Fitting a minibinder to a Ruminococcus metallophosphoesterase

The surface covered by this binder centered on an exposed loop of a Ruminococcus metallophosphoesterase, carrying histidine, threonine, isoleucine and proline side chains. Beside it lay a largely hydrophobic patch built from helix and strand residues, while tyrosines and charged groups made up much of the rest. The binder was a 65-residue miniprotein with three helices.

Target sequence: MKIIVVSDTHGSYRNFKAVMELSRNADLVVHCGDSRGELDRIMEEYPSIRFCIVKGNCDFNPDLAIVTEFTAEGVRFMATHGHIYNVKYDLYQLDCAARERNADVVLFGHTHIPADVLHDGVRFFNPGSLGYDKTYGVIEVKDGQVLSNLATLP

Starting binder sequence: QYISEDRWVENLMGAEREDRVEELKDYFPDKPGIENFSDEELEKLARKIFREITRRLLAFASGSQ

Computed backbone of the complex, before any changes:
């Protein structure tokens, strides 16, 4: 299962579309929050792609979840923007939330700083800012194993 | 391969001034007057933020003091 992870797109339709064009075979696109309307346009242009979207601190859409969970090939994912867990300070509140939910992988954003770290068996993955820094994430799940990579648009 | 401090700061400083100020105010919600900072002051603040978050991320990954 191929998962594309983007966050903090901040209105950059161009960068988001570039990621989508490179990722036409993705099974899921996760947006970890802080879009400005380009997300709606991208979703309309890629109606066959499955999206998982969480609410950022700048998003006012009441239909978006603040935290969401999904399972991919036996791996439990938690996705959140992270602002409610103070991730700009450190990751310990997010870690507590991940353990309460039995998450294997936590996808987050908010800091604009790409991260892919293990802590007590849980992977904490932040794709950074697609809008500012052209960074995004690629996660492949196969046979219960996670292969995660950070990438940058040319 | 992650992003360097210089590149991260340059990308943030390349945004519109209003956007730079909004991003930096979010790190310091109780600090008055950020909207009046010079570009040099905003850049210094951005470098401080990057260094602190990176340091704390490394500490979290190691799980140690």
């Amino acid at each position: 299962m191929k998962i594309i992870v983007v966050s903090d797109t901040h209105g950059s339709y161009r960068n988001f579309k570039a990621v989508m064009e490179l990722s036409r075979n993705a099974d899921l696109v996760v947006h970890c929050g802080d879009s400005r309307g380009e997300l709606d346009r991208i979703m309309e242009e890629y109606p066959s792609i499955r999206f998982c979207i969480v609410k950022g601190n700048c998003d006012f859409n009441p239909d978006l979840a603040i935290v969401t969970e999904f399972t991919a090939e036996g791996v439990r994912f938690m996705a959140t923007h992270g602002h409610i867990y103070n991730v700009k300070y450190d990751l310990y509140q997010l870690d507590c939330a991940a353990r309460e939910r039995n998450a294997d992988v936590v996808l987050f954003g908010h800091t604009h700083i790409p991260a892919d770290v293990l802590h007590d068996g849980v992977r904490f993955f932040n794709p950074g800012s697609l809008g500012y820094d052209k960074t995004y994430g690629v996660i492949e799940v196969k046979d219960g194993q996670v292969l995660s990579n950070l990438a940058t648009l040319p | 391969q992650y992003i360097s401090e210089d590149r991260w700061v340059e990308n943030l400083m390349g945004a519109e001034r209003e956007d730079r100020v909004e991003e930096l105010k979010d790190y310091f919600p109780d600090k008055p007057g950020i909207e009046n900072f010079s570009d040099e002051e905003l850049e210094k603040l951005a470098r401080k933020i990057f260094r602190e978050i990176t340091r704390r991320l490394l500490a979290f990954a190691s799980g140690s003091q």

Initially, the binder's first helix set W8 against target H112 and I113, and its second formed salt bridges from D19 and D26 to target R36 and K88. The third laid F50 and I53 on target I113 and placed F60 in the patch around target L91, V117 and F124. All structures and binding outcomes here were computed, and none was measured.

The first variant combined N11D/E23F, in the first and second helices, and came out ahead in the prediction. Binder E23 had rested against target H112 and Y132, whereas F23 lay against K88, T111 and H112. A phenyl ring can cover a histidine and the hydrocarbon stem of a lysine without burying a charge. Binder D11 lost the asparagine's hydrogen bond to target D133 and put like charges close together. The ring therefore seemed the likelier benefit, though the pair was not separated. Both mutations were carried forward.

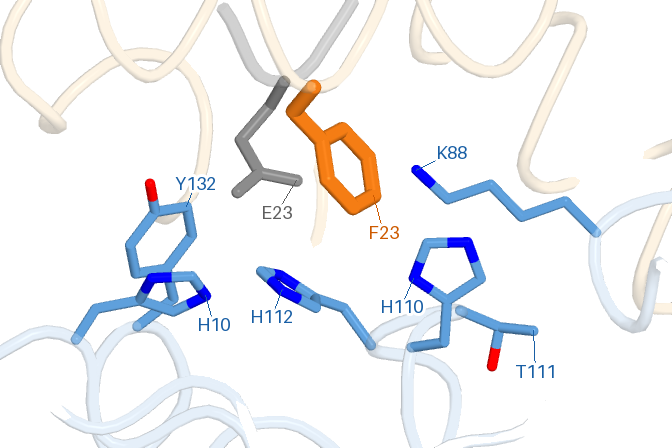
E23F near target K88, T111, H112 and Y132, with the old side chain gray, the new one orange and target residues blue. These views use one predicted model apiece and draw its polar contacts as dashes; the description keeps to bonds found in a majority of the models.

F60H/Q65V, in the third helix and the tail beyond it, was computed to be unfavorable against the best design so far. Binder H60 gained a hydrogen bond to target D95 but lost touch with V117, while V65 reached target Y92, where glutamine had found no lasting partner. Either mutation could have been responsible, and neither was kept.

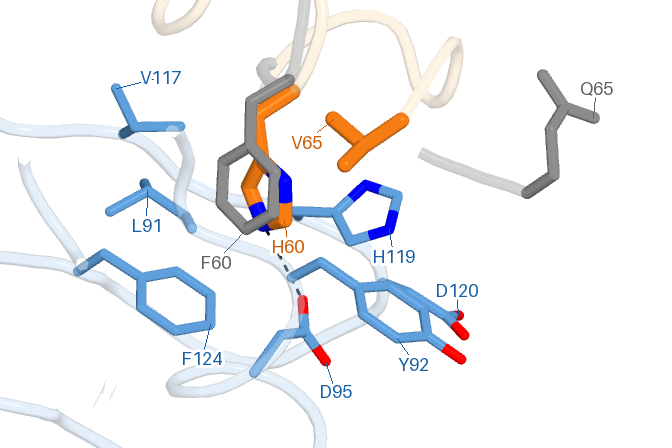
F60H/Q65V with target L91, Y92, D95, V117 and H119.

F60G was predicted to destabilize the complex greatly. Phenylalanine had nestled among target L91, D95, V117, H119 and F124, with its backbone hydrogen bonded to H119. Glycine held none of these contacts, and binder F50 also came away from target I113. Removing the ring probably left the hydrophobic patch uncovered, and glycine may have loosened the helix too.

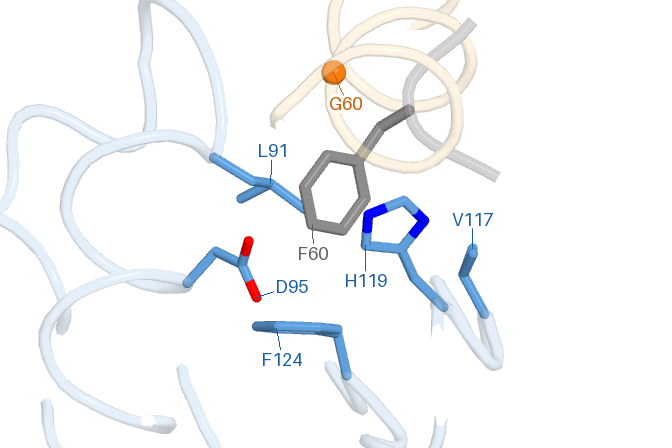
F60G with target L91, D95, V117, H119 and F124.

Q1L/F23V came out far behind in the prediction. Neither residue at the binder's N terminus engaged the target steadily. At position 23, valine only grazed target K88, H112 and Y132, and a new salt bridge from binder E22 to target R36 did not rescue the variant. Valine's short reach and poor fit to helices offered a plausible explanation, although Q1L could not be excluded.

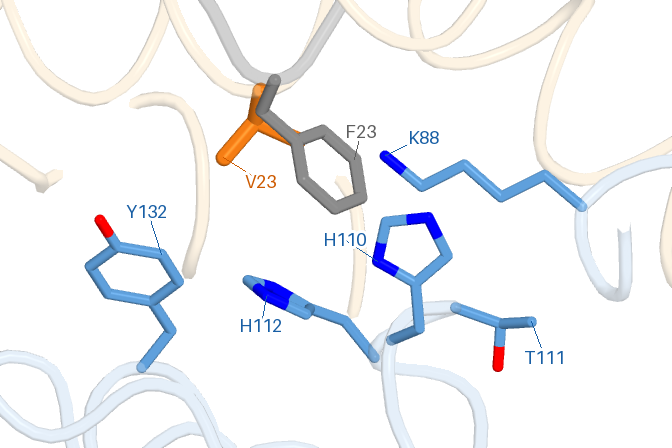
F23V beside target K88, T111, H112 and Y132.

The pair Q1F/I53N was predicted to be harmful. Position 1 again found no stable partner. In the third helix, I53 had touched target K88 and I113, but asparagine retained only I113, and binder F23, F50 and L57 lost packing as well. A polar amide may have been a poor match for this nonpolar part of the interface.

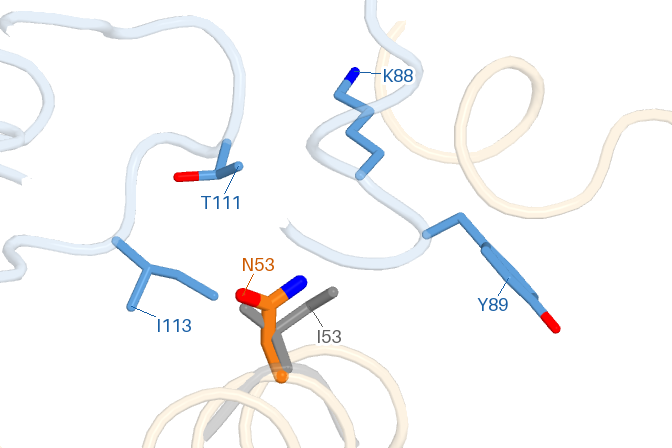
I53N with target K88, Y89, T111 and I113.

I49Y, also in the third helix, was predicted to stabilize the complex. Isoleucine had made no persistent contact, but the longer tyrosine reached target K88, T111 and I113 and hydrogen bonded to the T111 backbone. Binder Y27 gave up its own bond to that backbone and settled against target Y89, while binder R56 gained a bond to the K88 backbone. Tyrosine apparently suited the site by pairing a broad ring with a polar tip. It joined N11D/E23F in the best design so far.

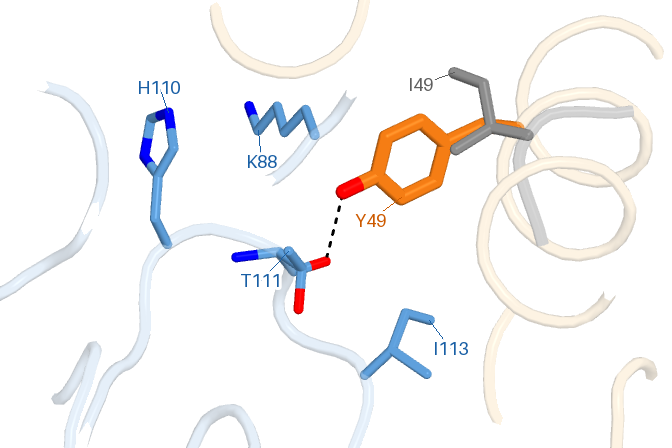
I49Y with target K88, H110, T111 and I113.

On this new background, F60H alone was predicted to be harmless, with no gain to justify keeping it. Histidine again exchanged contact with target V117 for a hydrogen bond to D95, and stayed against L91, H119 and F124. Its flat ring seemed an adequate substitute. This cast some suspicion on Q65V in the earlier pair, though the backgrounds differed.

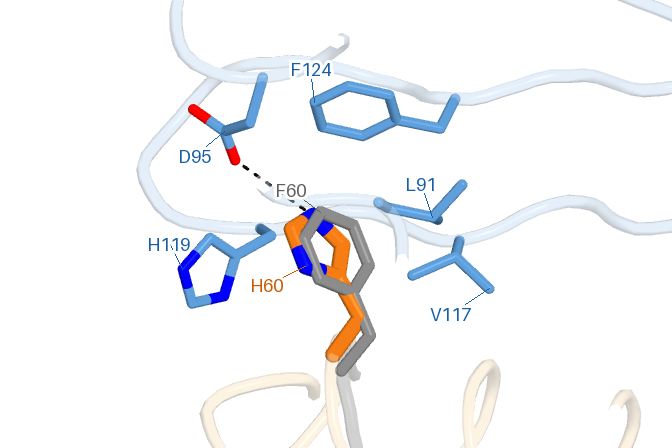
F60H among target L91, D95, V117, H119 and F124.

D11S/Y49R was computed to be strongly unfavorable. Serine removed the charge opposition with target D133 and hydrogen bonded to both that residue and the Y132 backbone. Arginine, however, kept none of the tyrosine's contacts with target K88, T111 and I113, perhaps because its positive charge was unwelcome near K88. That loss probably outweighed anything serine offered.

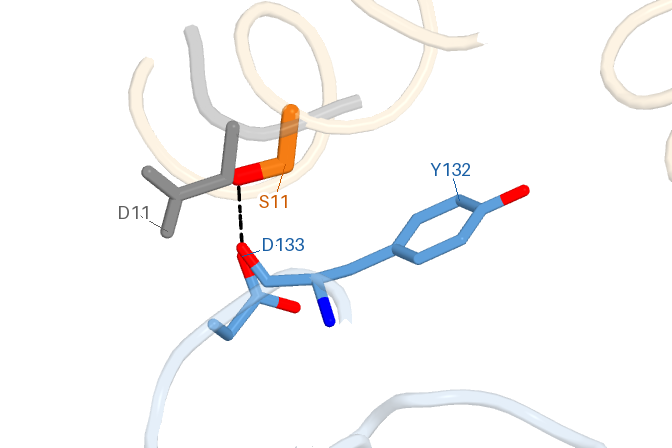
D11S next to target Y132 and D133.

With Q1H/L57I, the prediction was essentially unchanged. Binder H1 had no regular partner, like the glutamine before it. In the third helix, I57 kept the leucine's contact with target A115 and added I113, while binder F60 slipped off target V117. This looked like an even exchange of hydrophobic packing, and the pair was not adopted.

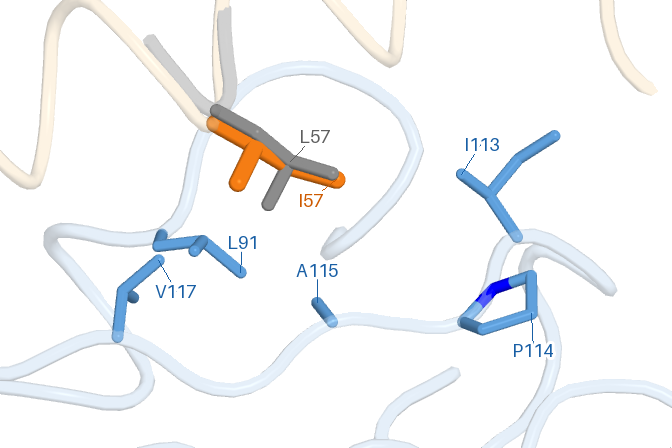
L57I with target L91, I113, A115 and V117.

D11H/F23I was predicted to be very harmful. Binder H11 formed hydrogen bonds to target D133 and the Y132 backbone, though neighboring L12 lost its hold on Y132. Binder I23 still touched target H112, but met K88 through a backbone hydrogen bond in place of packing. As with valine, a branched aliphatic side chain may have replaced the ring poorly, but the second mutation left that uncertain.

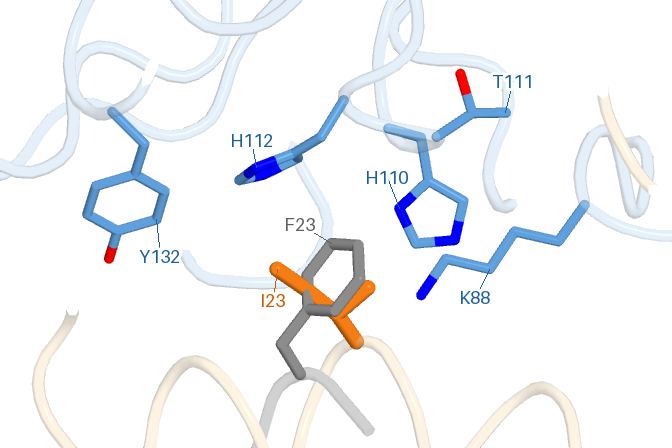
F23I near target K88, T111, H112 and Y132.

A15H/L57M came out level in the prediction and was set aside. In the loop after the first helix, histidine touched target Y132 just as alanine had. Flexible M57 extended beyond target A115 to L91, F108 and V117. The contacts did not explain why this wider hydrophobic reach brought no benefit.

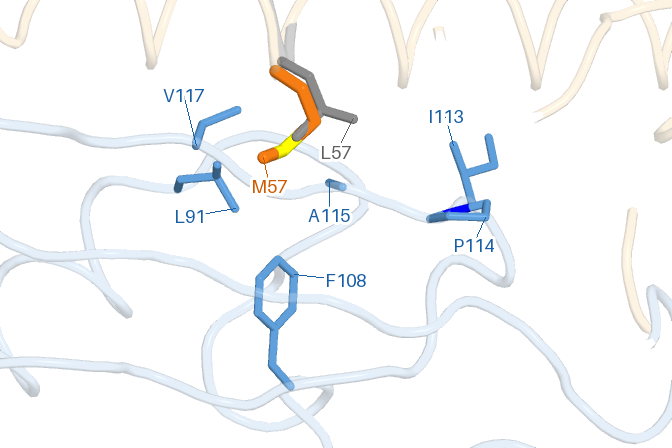
L57M among target L91, F108, A115 and V117.

The conservative third-helix mutation R56K was computed to be neutral. Lysine reproduced the arginine's hydrogen bonds to the backbone of target K88 and Y89, along with its packing against Y89. Either long, positive side chain seemed able to serve these carbonyls, and arginine stayed.

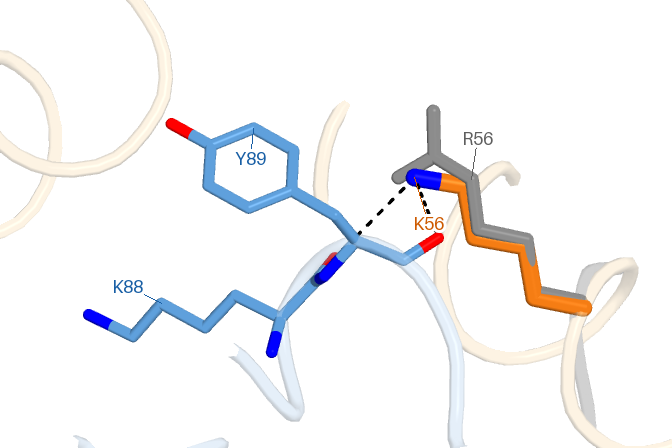
R56K beside target K88 and Y89.

Y2L, in the binder's N-terminal loop, was predicted to be harmless. Tyrosine had lain across target P114, A115, D116 and L150. Leucine kept P114 and L150 but traded the others for T135 and A151, suggesting that this edge could accommodate different shapes. The mutation was not carried forward.

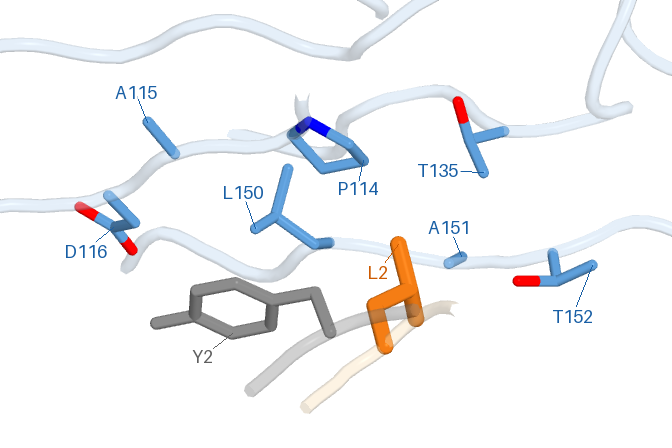
Y2L with target P114, D116, T135, L150 and A151.

E22R/R56K came out neither ahead nor behind in the prediction. Binder K56 again preserved the bonds to the backbone of target K88 and Y89. In the second helix, E22 had lacked a consistent partner, and arginine placed a positive charge near target R36. Solvent may have softened that repulsion. The best design so far stayed as it was.

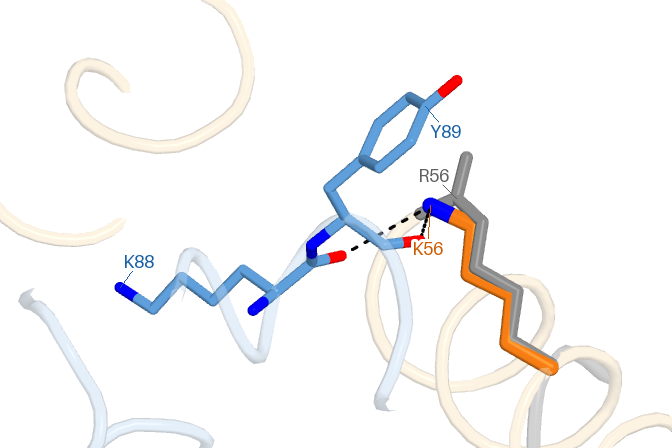
R56K with target residues K88 and Y89.

F23Q was predicted to destabilize the complex. Glutamine hydrogen bonded to target H112 and the backbone of H110 and T111, and its own backbone bonded to K88. Yet the ring's packing against K88 disappeared, and binder Y27 and R56 no longer rested on target Y89. Polar groups must shed water to form such bonds, so these may have repaid too little of the lost packing. Made alone, this mutation gave direct support to phenylalanine at position 23.

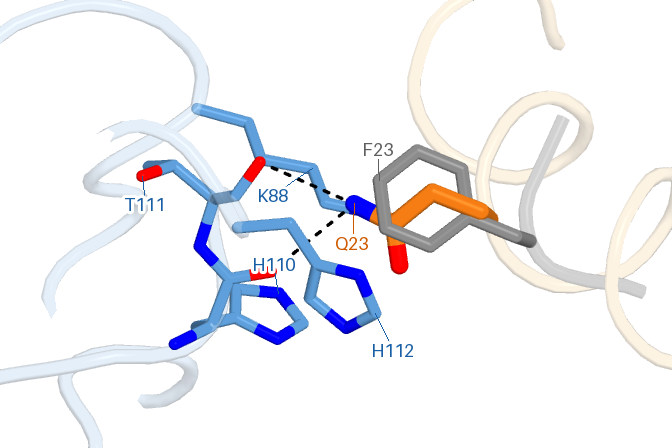
F23Q with target K88, H110, T111 and H112.

F60Q was computed to be unfavorable. Glutamine remained against target L91, V117 and H119 and kept the backbone hydrogen bond, but lost D95 and F124. Binder A61 also parted from target V117. A flexible amide seemed to fill this patch less well than the ring of phenylalanine or histidine.

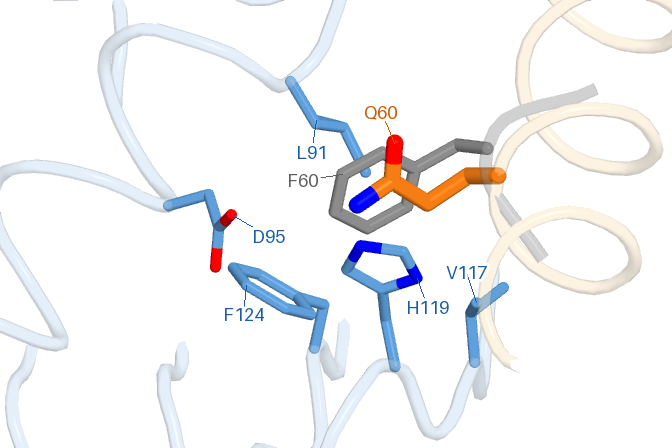
F60Q near target L91, D95, V117, H119 and F124.

P29A/F60W fell far behind in the prediction. Binder P29, in the loop after the second helix, had only brushed target Y89, and alanine made no lasting contact. W60 retained most of the phenylalanine's neighbors and hydrogen bonded to target D95, but the whole binder shifted. Its Q1 met target V117 and L118, while its I3 left P114 and D133. The bulkier ring, the loss of a rigid proline, or both could have caused the move.

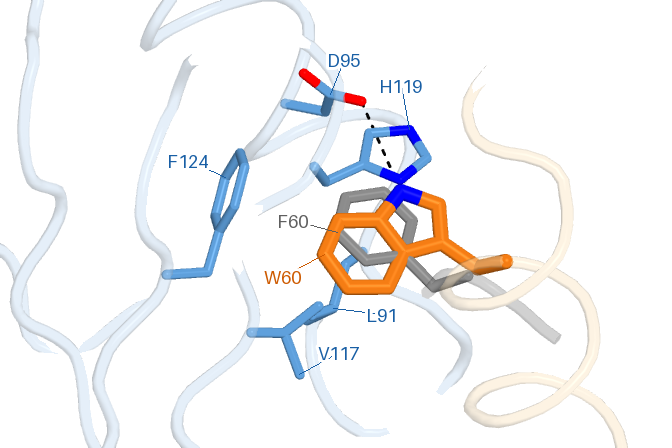
F60W among target L91, D95, V117, H119 and F124.

Y2H made no appreciable difference to predicted binding and was not kept. Histidine stayed on target P114 and L150, gave up A115 and D116, and hydrogen bonded to T152. As with leucine, covering P114 and L150 may have been enough.

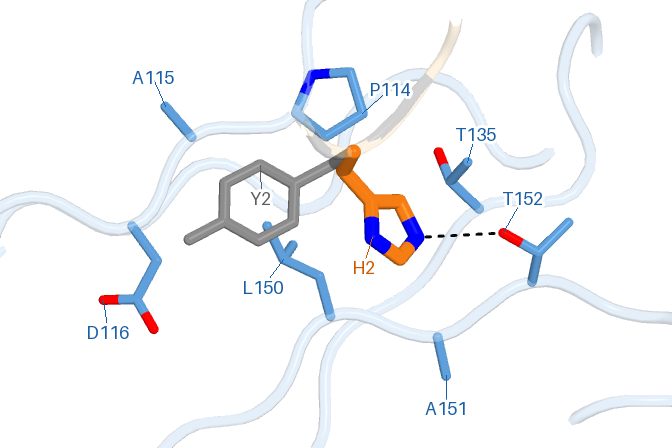
Y2H with target P114, A115, D116, L150 and T152.

The best design overall carried N11D/E23F/I49Y. It came out far ahead of the starting binder in the prediction, and its interface was modelled with confidence.

Final binder sequence: QYISEDRWVEDLMGAEREDRVEFLKDYFPDKPGIENFSDEELEKLARKYFREITRRLLAFASGSQ

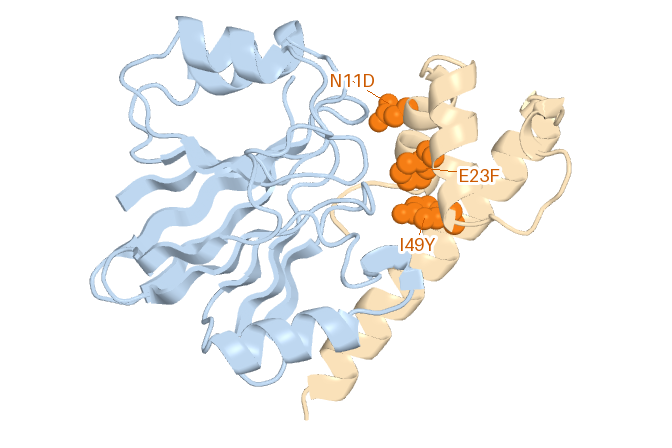
The final complex, with the target pale blue, the binder pale orange and the side chains of N11D/E23F/I49Y as orange spheres.

Against this target, the predictions favored aromatic rings at binder positions 23, 49 and 60. Phenylalanine suited position 23, against target K88 and H112. Tyrosine at 49 reached target K88 and I113 while bonding to the T111 backbone. Position 60 called for a moderately sized ring against target L91, H119 and F124, with histidine matching phenylalanine when changed alone. Around these sat binder W8, F50 and I53 on target I113, acidic D19 and D26 facing target R36 and K88, and arginine or lysine at 56 bonding to the backbone of target K88 and Y89.

Binder positions 2, 15, 22 and 57 tolerated the substitutions tried, and the preference at 11 remained unresolved because it never changed alone. The predictions argued against glutamine at 23 or 60 and especially glycine at 60. Less certainly, since they came with other mutations, valine or isoleucine at 23, arginine at 49, asparagine at 53 and tryptophan at 60 were also choices to avoid. Extra hydrogen bonds brought no predicted gain when they came at the expense of a well-seated ring.